User: The target is a DUF2283 domain-containing protein from the DPANN group: MRDFKFDYDEENDDLFIYLDGAKSKGAVEIGNFVFDFDESENLVAIEIFEASGVFSKLLAKMIELTNIKELKAEIINFRNMAAIQIKITTDSGNDTANITIPCIKEDSPALSY
The starting design is a 75-residue minibinder: GKLSEEEQLKMIKLMNDLWDKYGLKTFEELAKVLKEEYGIDVEIEYEEFKGQKYANLFLRFPNGKEMAIQIAILQ

Backbone model:
Amino acid sequence: MRDFKFDYDEENDDLFIYLDGAKSKGAVEIGNFVFDFDESENLVAIEIFEASGVFSKLLAKMIELTNIKELKAEIINFRNMAAIQIKITTDSGNDTANITIPCIKEDSPALSY
Amino acid sequence: GKLSEEEQLKMIKLMNDLWDKYGLKTFEELAKVLKEEYGIDVEIEYEEFKGQKYANLFLRFPNGKEMAIQIAILQ
């Protein structure tokens, strides 16, 4: 997993996760998520709307995003899907969320992976 | 307890391989295969956010470990 920098906007419950210095060429919006990719199609940023709700449901517990100490993420491509794994370290420990996106075999604008 | 990150990725890969192997078309079919072949209990929750549908799969393994996966559903 790669170390991402992050910015949590508590007022809007918006979590922005990014590689410092990376340039986004394009983005794919899927529901609560915006995934930014560079020219080589590497994941360089993730924005998560209503982030506290997303993580609380997936982790089956309340997560205080104001207390994030470390955030790591990676995209892994499989034949029929892409998996995005996000590891959040807070004062209360480590938690990992898995988000998967079904792949289309072609370069679809809706599924740029 | 919870599976390690590596174990969770291996499980996601297995689910993808099973999807191809059996030509699965629904998450309920996948859940049946996981139960019958691996003894894994799967709960499926469907939800929607801003028009994007998701399937949340909650897996419980025979050893008592658990994991969860949110899957975006293409429309």
């Amino acid at each position: 997993m790669r170390d991402f920098k992050f910015d949590y906007d508590e007022e809007n419950d918006d979590l922005f996760i990014y590689l410092d210095g990376a340039k986004s060429k394009g983005a794919v919006e899927i529901g609560n998520f915006v995934f930014d990719f560079d020219e080589s199609e590497n994941l360089v940023a993730i924005e998560i709307f209503e982030a506290s709700g997303v993580f609380s449901k997936l982790l089956a517990k309340m997560i205080e995003l104001t207390n994030i100490k470390e955030l790591k993420a990676e995209i892994i491509n499989f034949r029929n899907m892409a998996a995005i794994q996000i590891k959040i370290t807070t004062d209360s420990g480590n938690d990992t969320a898995n988000i998967t996106i079904p792949c289309i075999k072609e370069d679809s604008p809706a599924l740029s992976y | 307890g919870k599976l390690s990150e590596e174990e969770q990725l291996k499980m996601i890969k297995l689910m993808n391989d099973l999807w191809d192997k059996y030509g699965l078309k629904t998450f309920e079919e996948l859940a049946k295969v996981l139960k019958e072949e691996y003894g894994i209990d799967v709960e499926i929750e469907y939800e929607e956010f801003k028009g994007q549908k998701y399937a949340n799969l909650f897996l419980r393994f025979p050893n008592g470990k658990e994991m969860a996966i949110q899957i975006a559903i293409l429309q």
How does it sit on the target?

Expert: It has no reliable placement. All the effects described here are judged at the interface of computed structures, not measured. Each design is compared with the reference, the best so far, initially this starting sequence.

User: What does E5R+I12P+A72L do to the binder?

Expert: E5 and I12 lie in its first helix and A72 in its third strand, none with established contacts. Predicted binding is weaker, though the placement stays uncertain. Proline can disrupt a helix, but no contacts explain the result.

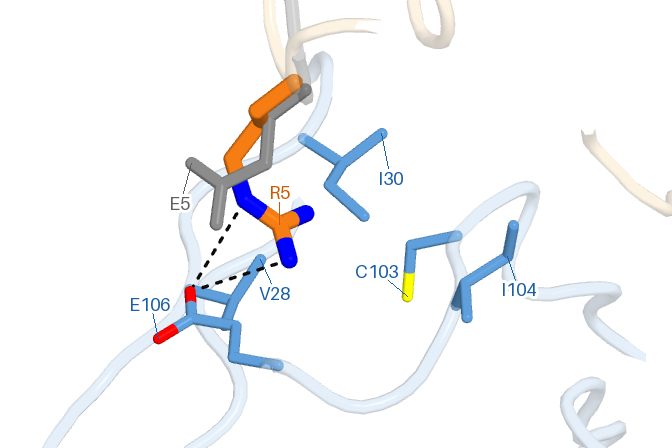
E5R near target I30, C103 and E106, with the old binder overlaid on the new pose; old side chains are gray, new ones orange and target residues blue. Here and below, any dashes link polar atoms that lie close in one sampled model; the text goes by what most predictions agree on, which may be fewer bonds.

User: And Q8F+K13R+E45V?

Expert: Q8 and K13 are in the first helix and E45 in the first strand, again without known partners. Computed binding goes down, with no dependable pose to show why.

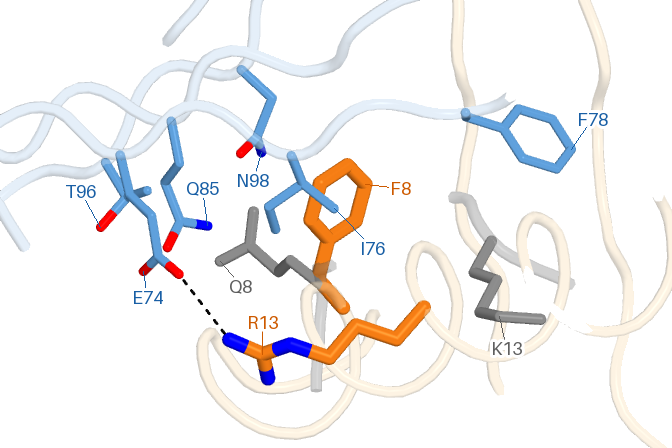
Q8F and K13R near target I76, F78, T96 and N98.

User: What about I12G+K13L?

Expert: Neither helix residue has a defined contact. The pair is predicted to diminish binding, and the pose remains unresolved. Glycine may loosen the helix.

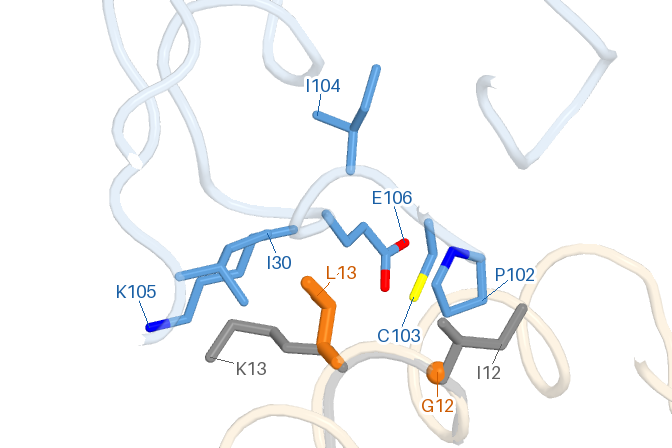
I12G and K13L near target I30, P102 and I104, with the old binder overlaid on the new pose.

User: How does E5Y+Q8K+E45H fare?

Expert: These replace two acids and an amide in the first helix and first strand, all without settled partners. Predicted binding is weaker, but the placement is too doubtful to suggest a cause.

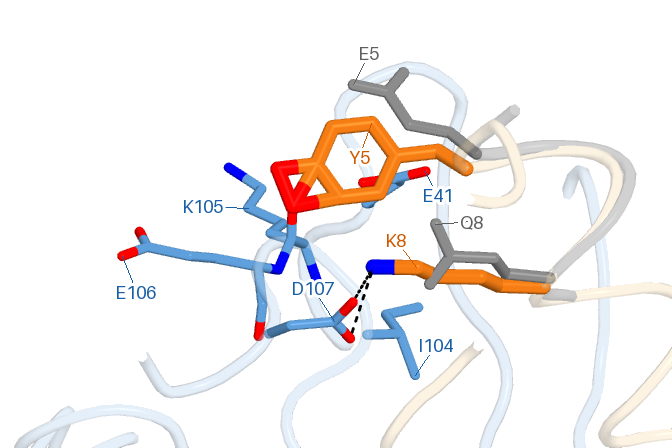
E5Y and Q8K near target E41, I104 and E106, with the old binder overlaid on the new pose.

User: And E5R+Q70N?

Expert: This reverses a helix charge and shortens Q70 in the third strand, neither with known contacts. Computed binding goes down, again without a trustworthy pose. The starting design remains the reference.

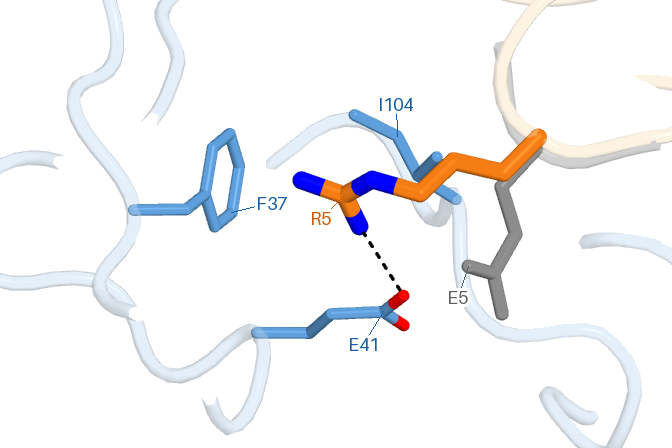
E5R near target F37, E41 and I104, with the old binder overlaid on the new pose.

User: What happens with I69V+Q70L?

Expert: These third-strand neighbours have no defined contacts beforehand. Predicted binding is stronger, and a credible pose appears. V69 rests against target N98, while L70 meets target F33 and L58 and forms backbone hydrogen bonds with target N98 and T100. Leucine probably suits that greasy patch better than glutamine, helping the strands pair, though the mutations are not separated. This becomes the reference.

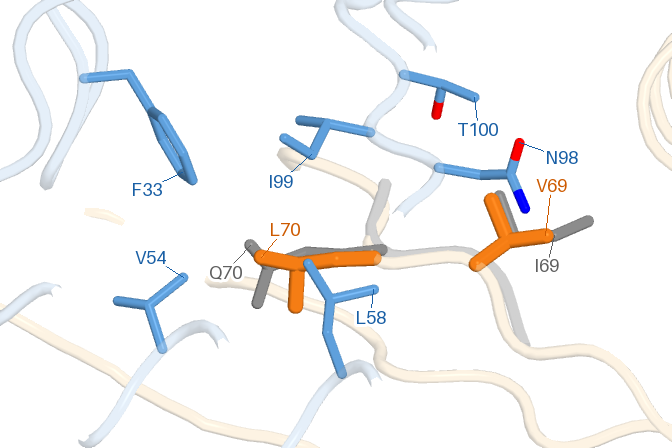
Q70L and I69V with target F33, L58, N98 and T100.

User: What about E5N+E47T+Y54L?

Expert: E5 touches target M1, hydrogen-bonds to Q85 and T96, and forms a salt bridge with K87. First-strand E47 pairs with target K57, and second-strand Y54 lies against target F33. The combination is predicted to diminish binding. N5 keeps the hydrogen bonds, T47 only grazes K57, and L54 shifts to target G31. Losing both salt bridges may be the cost, despite a new one between binder E45 and target K57.

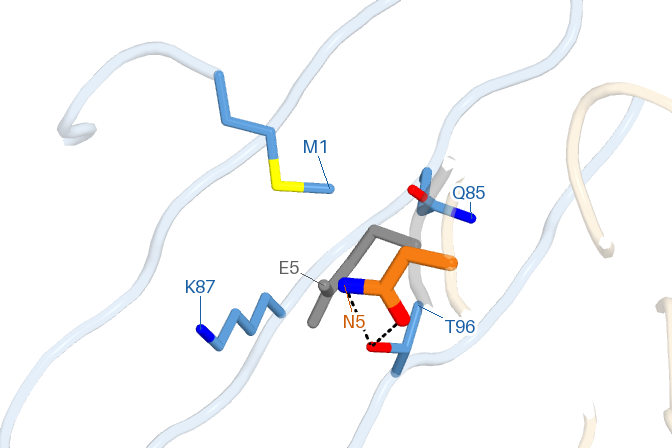
E5N with target M1, Q85, K87 and T96.

User: And N16F+F49Y+A72Y?

Expert: Helix residue N16 touches target M81 and hydrogen-bonds to N80. First-strand F49 contacts target N32, and A72 has just a backbone bond with target T100. Computed binding goes up sharply. F16 nestles against target F78, M81 and T100, and Y49 reaches target G31, N32 and E50. Y72 settles among target I30, G31, F33, I99 and I101, hydrogen-bonding to the backbone of I30 and N32. Binder D17 also gains a salt bridge with target R79. The added rings plausibly bury more hydrophobic surface, and all three mutations enter the reference.

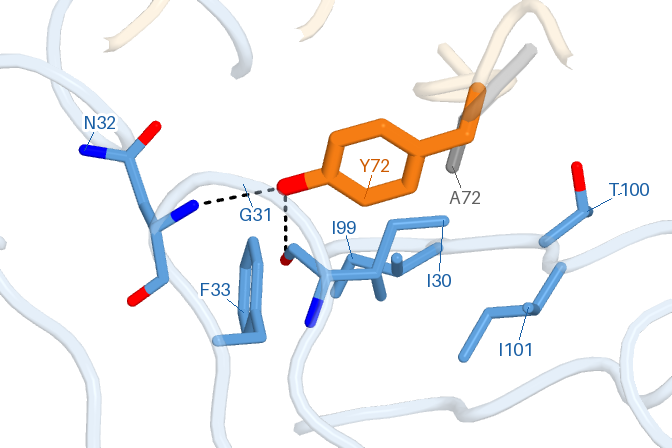
A72Y with target I30, N32, F33, I99 and I101.

User: What does F16N+I71V do?

Expert: F16 covers target F78, M81 and T100, while third-strand I71 only brushes T100. Predicted binding is much weaker. N16 still reaches F78 and M81 and bonds to target N80, but loses T100, and the salt bridge from binder D17 disappears. V71 remains marginal, so the likelier cause is a small amide replacing a ring on a largely nonpolar patch.

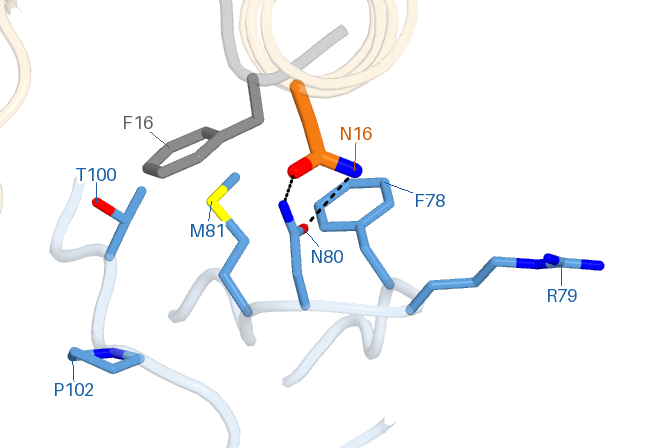
F16N with target F78, N80, M81 and T100.

User: How about I12V+L70Q?

Expert: I12 touches target N98. L70 lies against target L58 and I99 and pairs with the backbone of N98 and T100. Computed binding goes down steeply. V12 shifts to target F78, while Q70 keeps the same neighbours and backbone pairing. Burying a polar amide there is probably costly, though I12V may contribute.

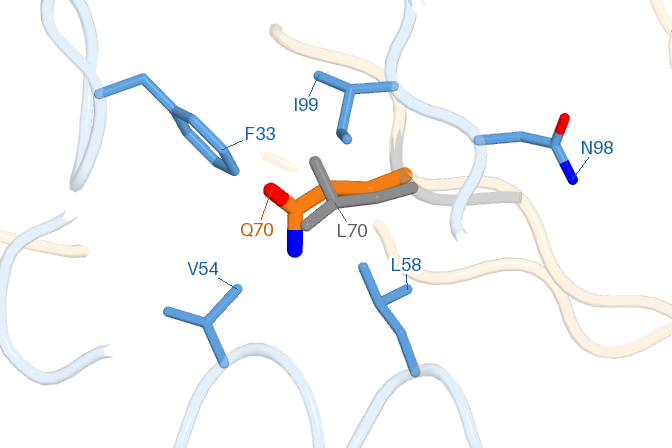
L70Q with target F33, V54, L58 and I99.

User: And D17Y+L70T?

Expert: Helix residue D17 pairs with target R79, and L70 sits against target L58 and I99. This is predicted to diminish binding greatly, and the binder no longer has a reliable placement. Tyrosine cannot form the salt bridge, and threonine is shorter and more polar than leucine, so either could be responsible.

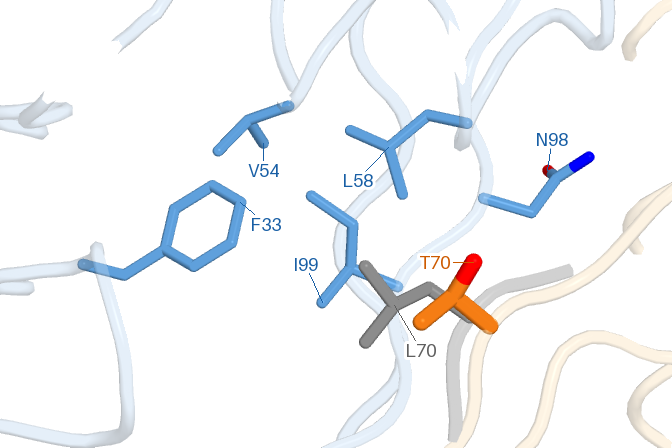
L70T with target F33, V54, L58 and I99.

User: What comes of K13M+Y49F+I71K?

Expert: K13 leans on target F78, Y49 on target G31, N32 and E50, and I71 skims target T100. Predicted binding is far weaker. All three replacements keep those neighbours, and binder F49 adds target F49. Elsewhere, binder Y72 loses its bond to target N32 and binder N56 leaves target L58, but the contacts hardly explain so large a drop.

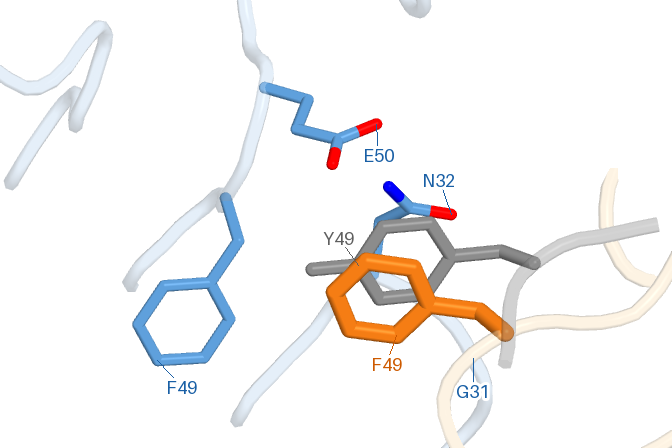
Y49F with target G31, N32, F49 and E50.

User: What about Q8T+F16V?

Expert: Q8 hydrogen-bonds to target N98, and F16 spans target F78, M81 and T100. Computed binding goes down a long way. T8 touches N98 without the bond, and V16 contacts target F78, R79 and M81 but misses T100. Together with F16N, this suggests that position 16 needs size as well as hydrophobicity, although neither mutation appears alone.

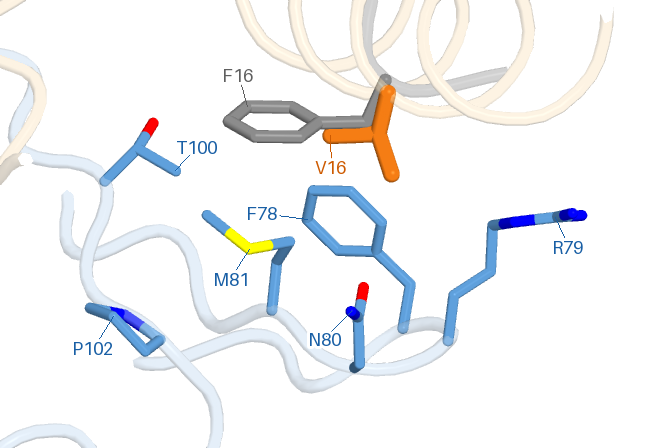
F16V with target F78, R79, M81 and T100.

User: And K2Y+N56Y?

Expert: K2, in the opening loop, forms a salt bridge with target D95 but sits near the like-charged target K61. Second-strand N56 touches target L58. The pair is predicted to diminish binding substantially. Y2 moves to target L59 and A60 and bonds to the L58 backbone, while Y56 contacts target K57 and L58. The salt bridge goes, as do hydrogen bonds from binder E5 and A68 to target T96 and N98. The bulky rings may be displacing other contacts.

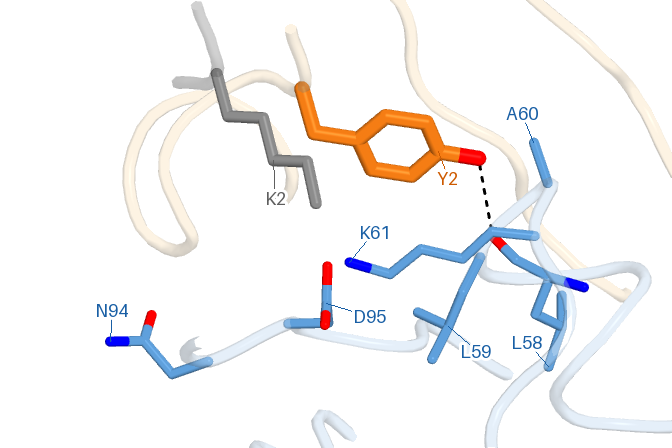
K2Y with target L58, L59, A60, K61 and D95.

User: What does K53P+F58K do?

Expert: Both are in the second strand, where K53 has no lasting target contact and F58 rests on target L58. Predicted binding is stronger. P53 also stays clear of the target, while K58 touches target A60 and hydrogen-bonds to the backbone of target K57. That bond may help, or proline may stiffen the binder, even though binder Y72 loses its backbone pairing with target T100. This becomes the reference.

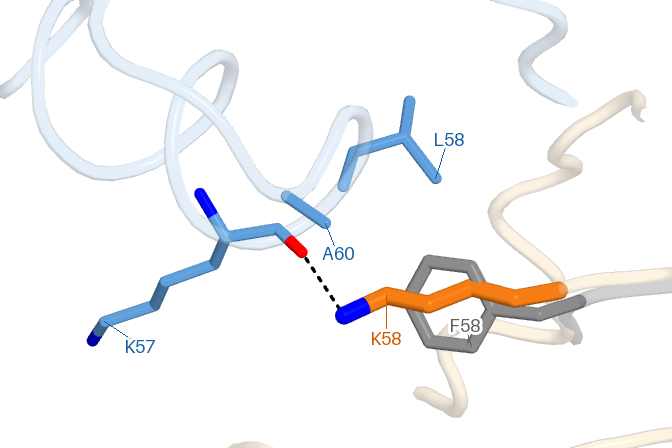
F58K with target K57, L58 and A60.

User: And E47D+A68L+Y72L?

Expert: E47 pairs with target K57, and third-strand A68 touches target L58 and bonds to N98. Y72 lies among target I30, F33, I99 and I101, bonding to the I30 and N32 backbone. Computed binding goes down markedly. D47 keeps the salt bridge, and L68 shifts to target L59 and A60, while binder K58 loses its hydrogen bond. L72 finds target F35 and pairs with T100, but gives up I99 and the bonds to I30 and N32. Losing tyrosine's polar contacts and crowding position 68 are both plausible causes.

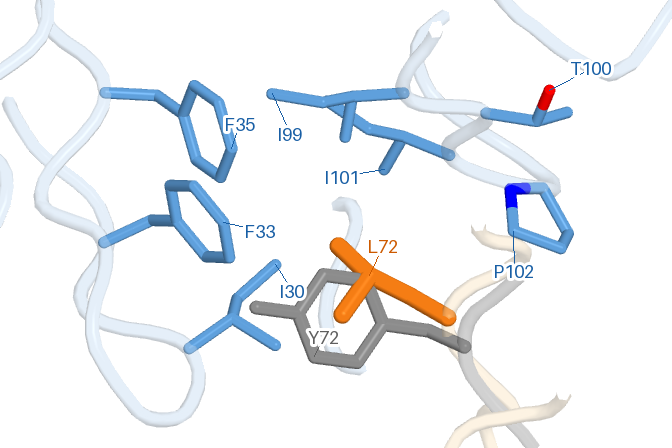
Y72L with target I30, F33, F35, I99 and I101.

User: Which design is best overall?

Expert: The one carrying N16F+F49Y+K53P+F58K+I69V+Q70L+A72Y, with a confidently modelled interface and far stronger predicted binding than the start: GKLSEEEQLKMIKLMFDLWDKYGLKTFEELAKVLKEEYGIDVEIEYEEYKGQPYANLKLRFPNGKEMAVLIYILQ

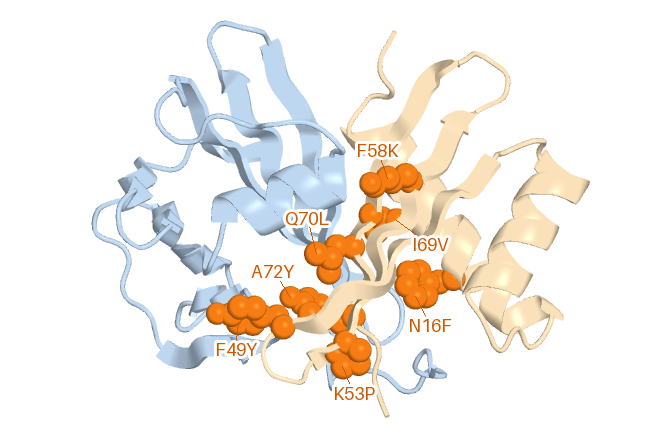
The final complex, with the target pale blue, the binder pale orange and side chains that differ from the start as orange spheres.

User: What does this target want from a binder?

Expert: The predictions favor a strand that pairs with target N98 and T100, carrying leucine at binder position 70 against target L58 and I99. At 72 they favor tyrosine, which combines hydrophobic contact around target I30, F33 and I101 with hydrogen bonds to the target backbone. From the helix, they favor a large aromatic at 16 over target F78 and M81.

Around that core, the favored design places binder E5, D17 and E47 opposite target K87, R79 and K57, with binder Y49 beside target N32 and binder K58 bonding to the target backbone. The predictions argue against polar residues at 70, smaller ones at 16, removing those acids, and adding bulk at 2, 56 or 68. Because every design changes several residues together, each single-position preference remains an inference.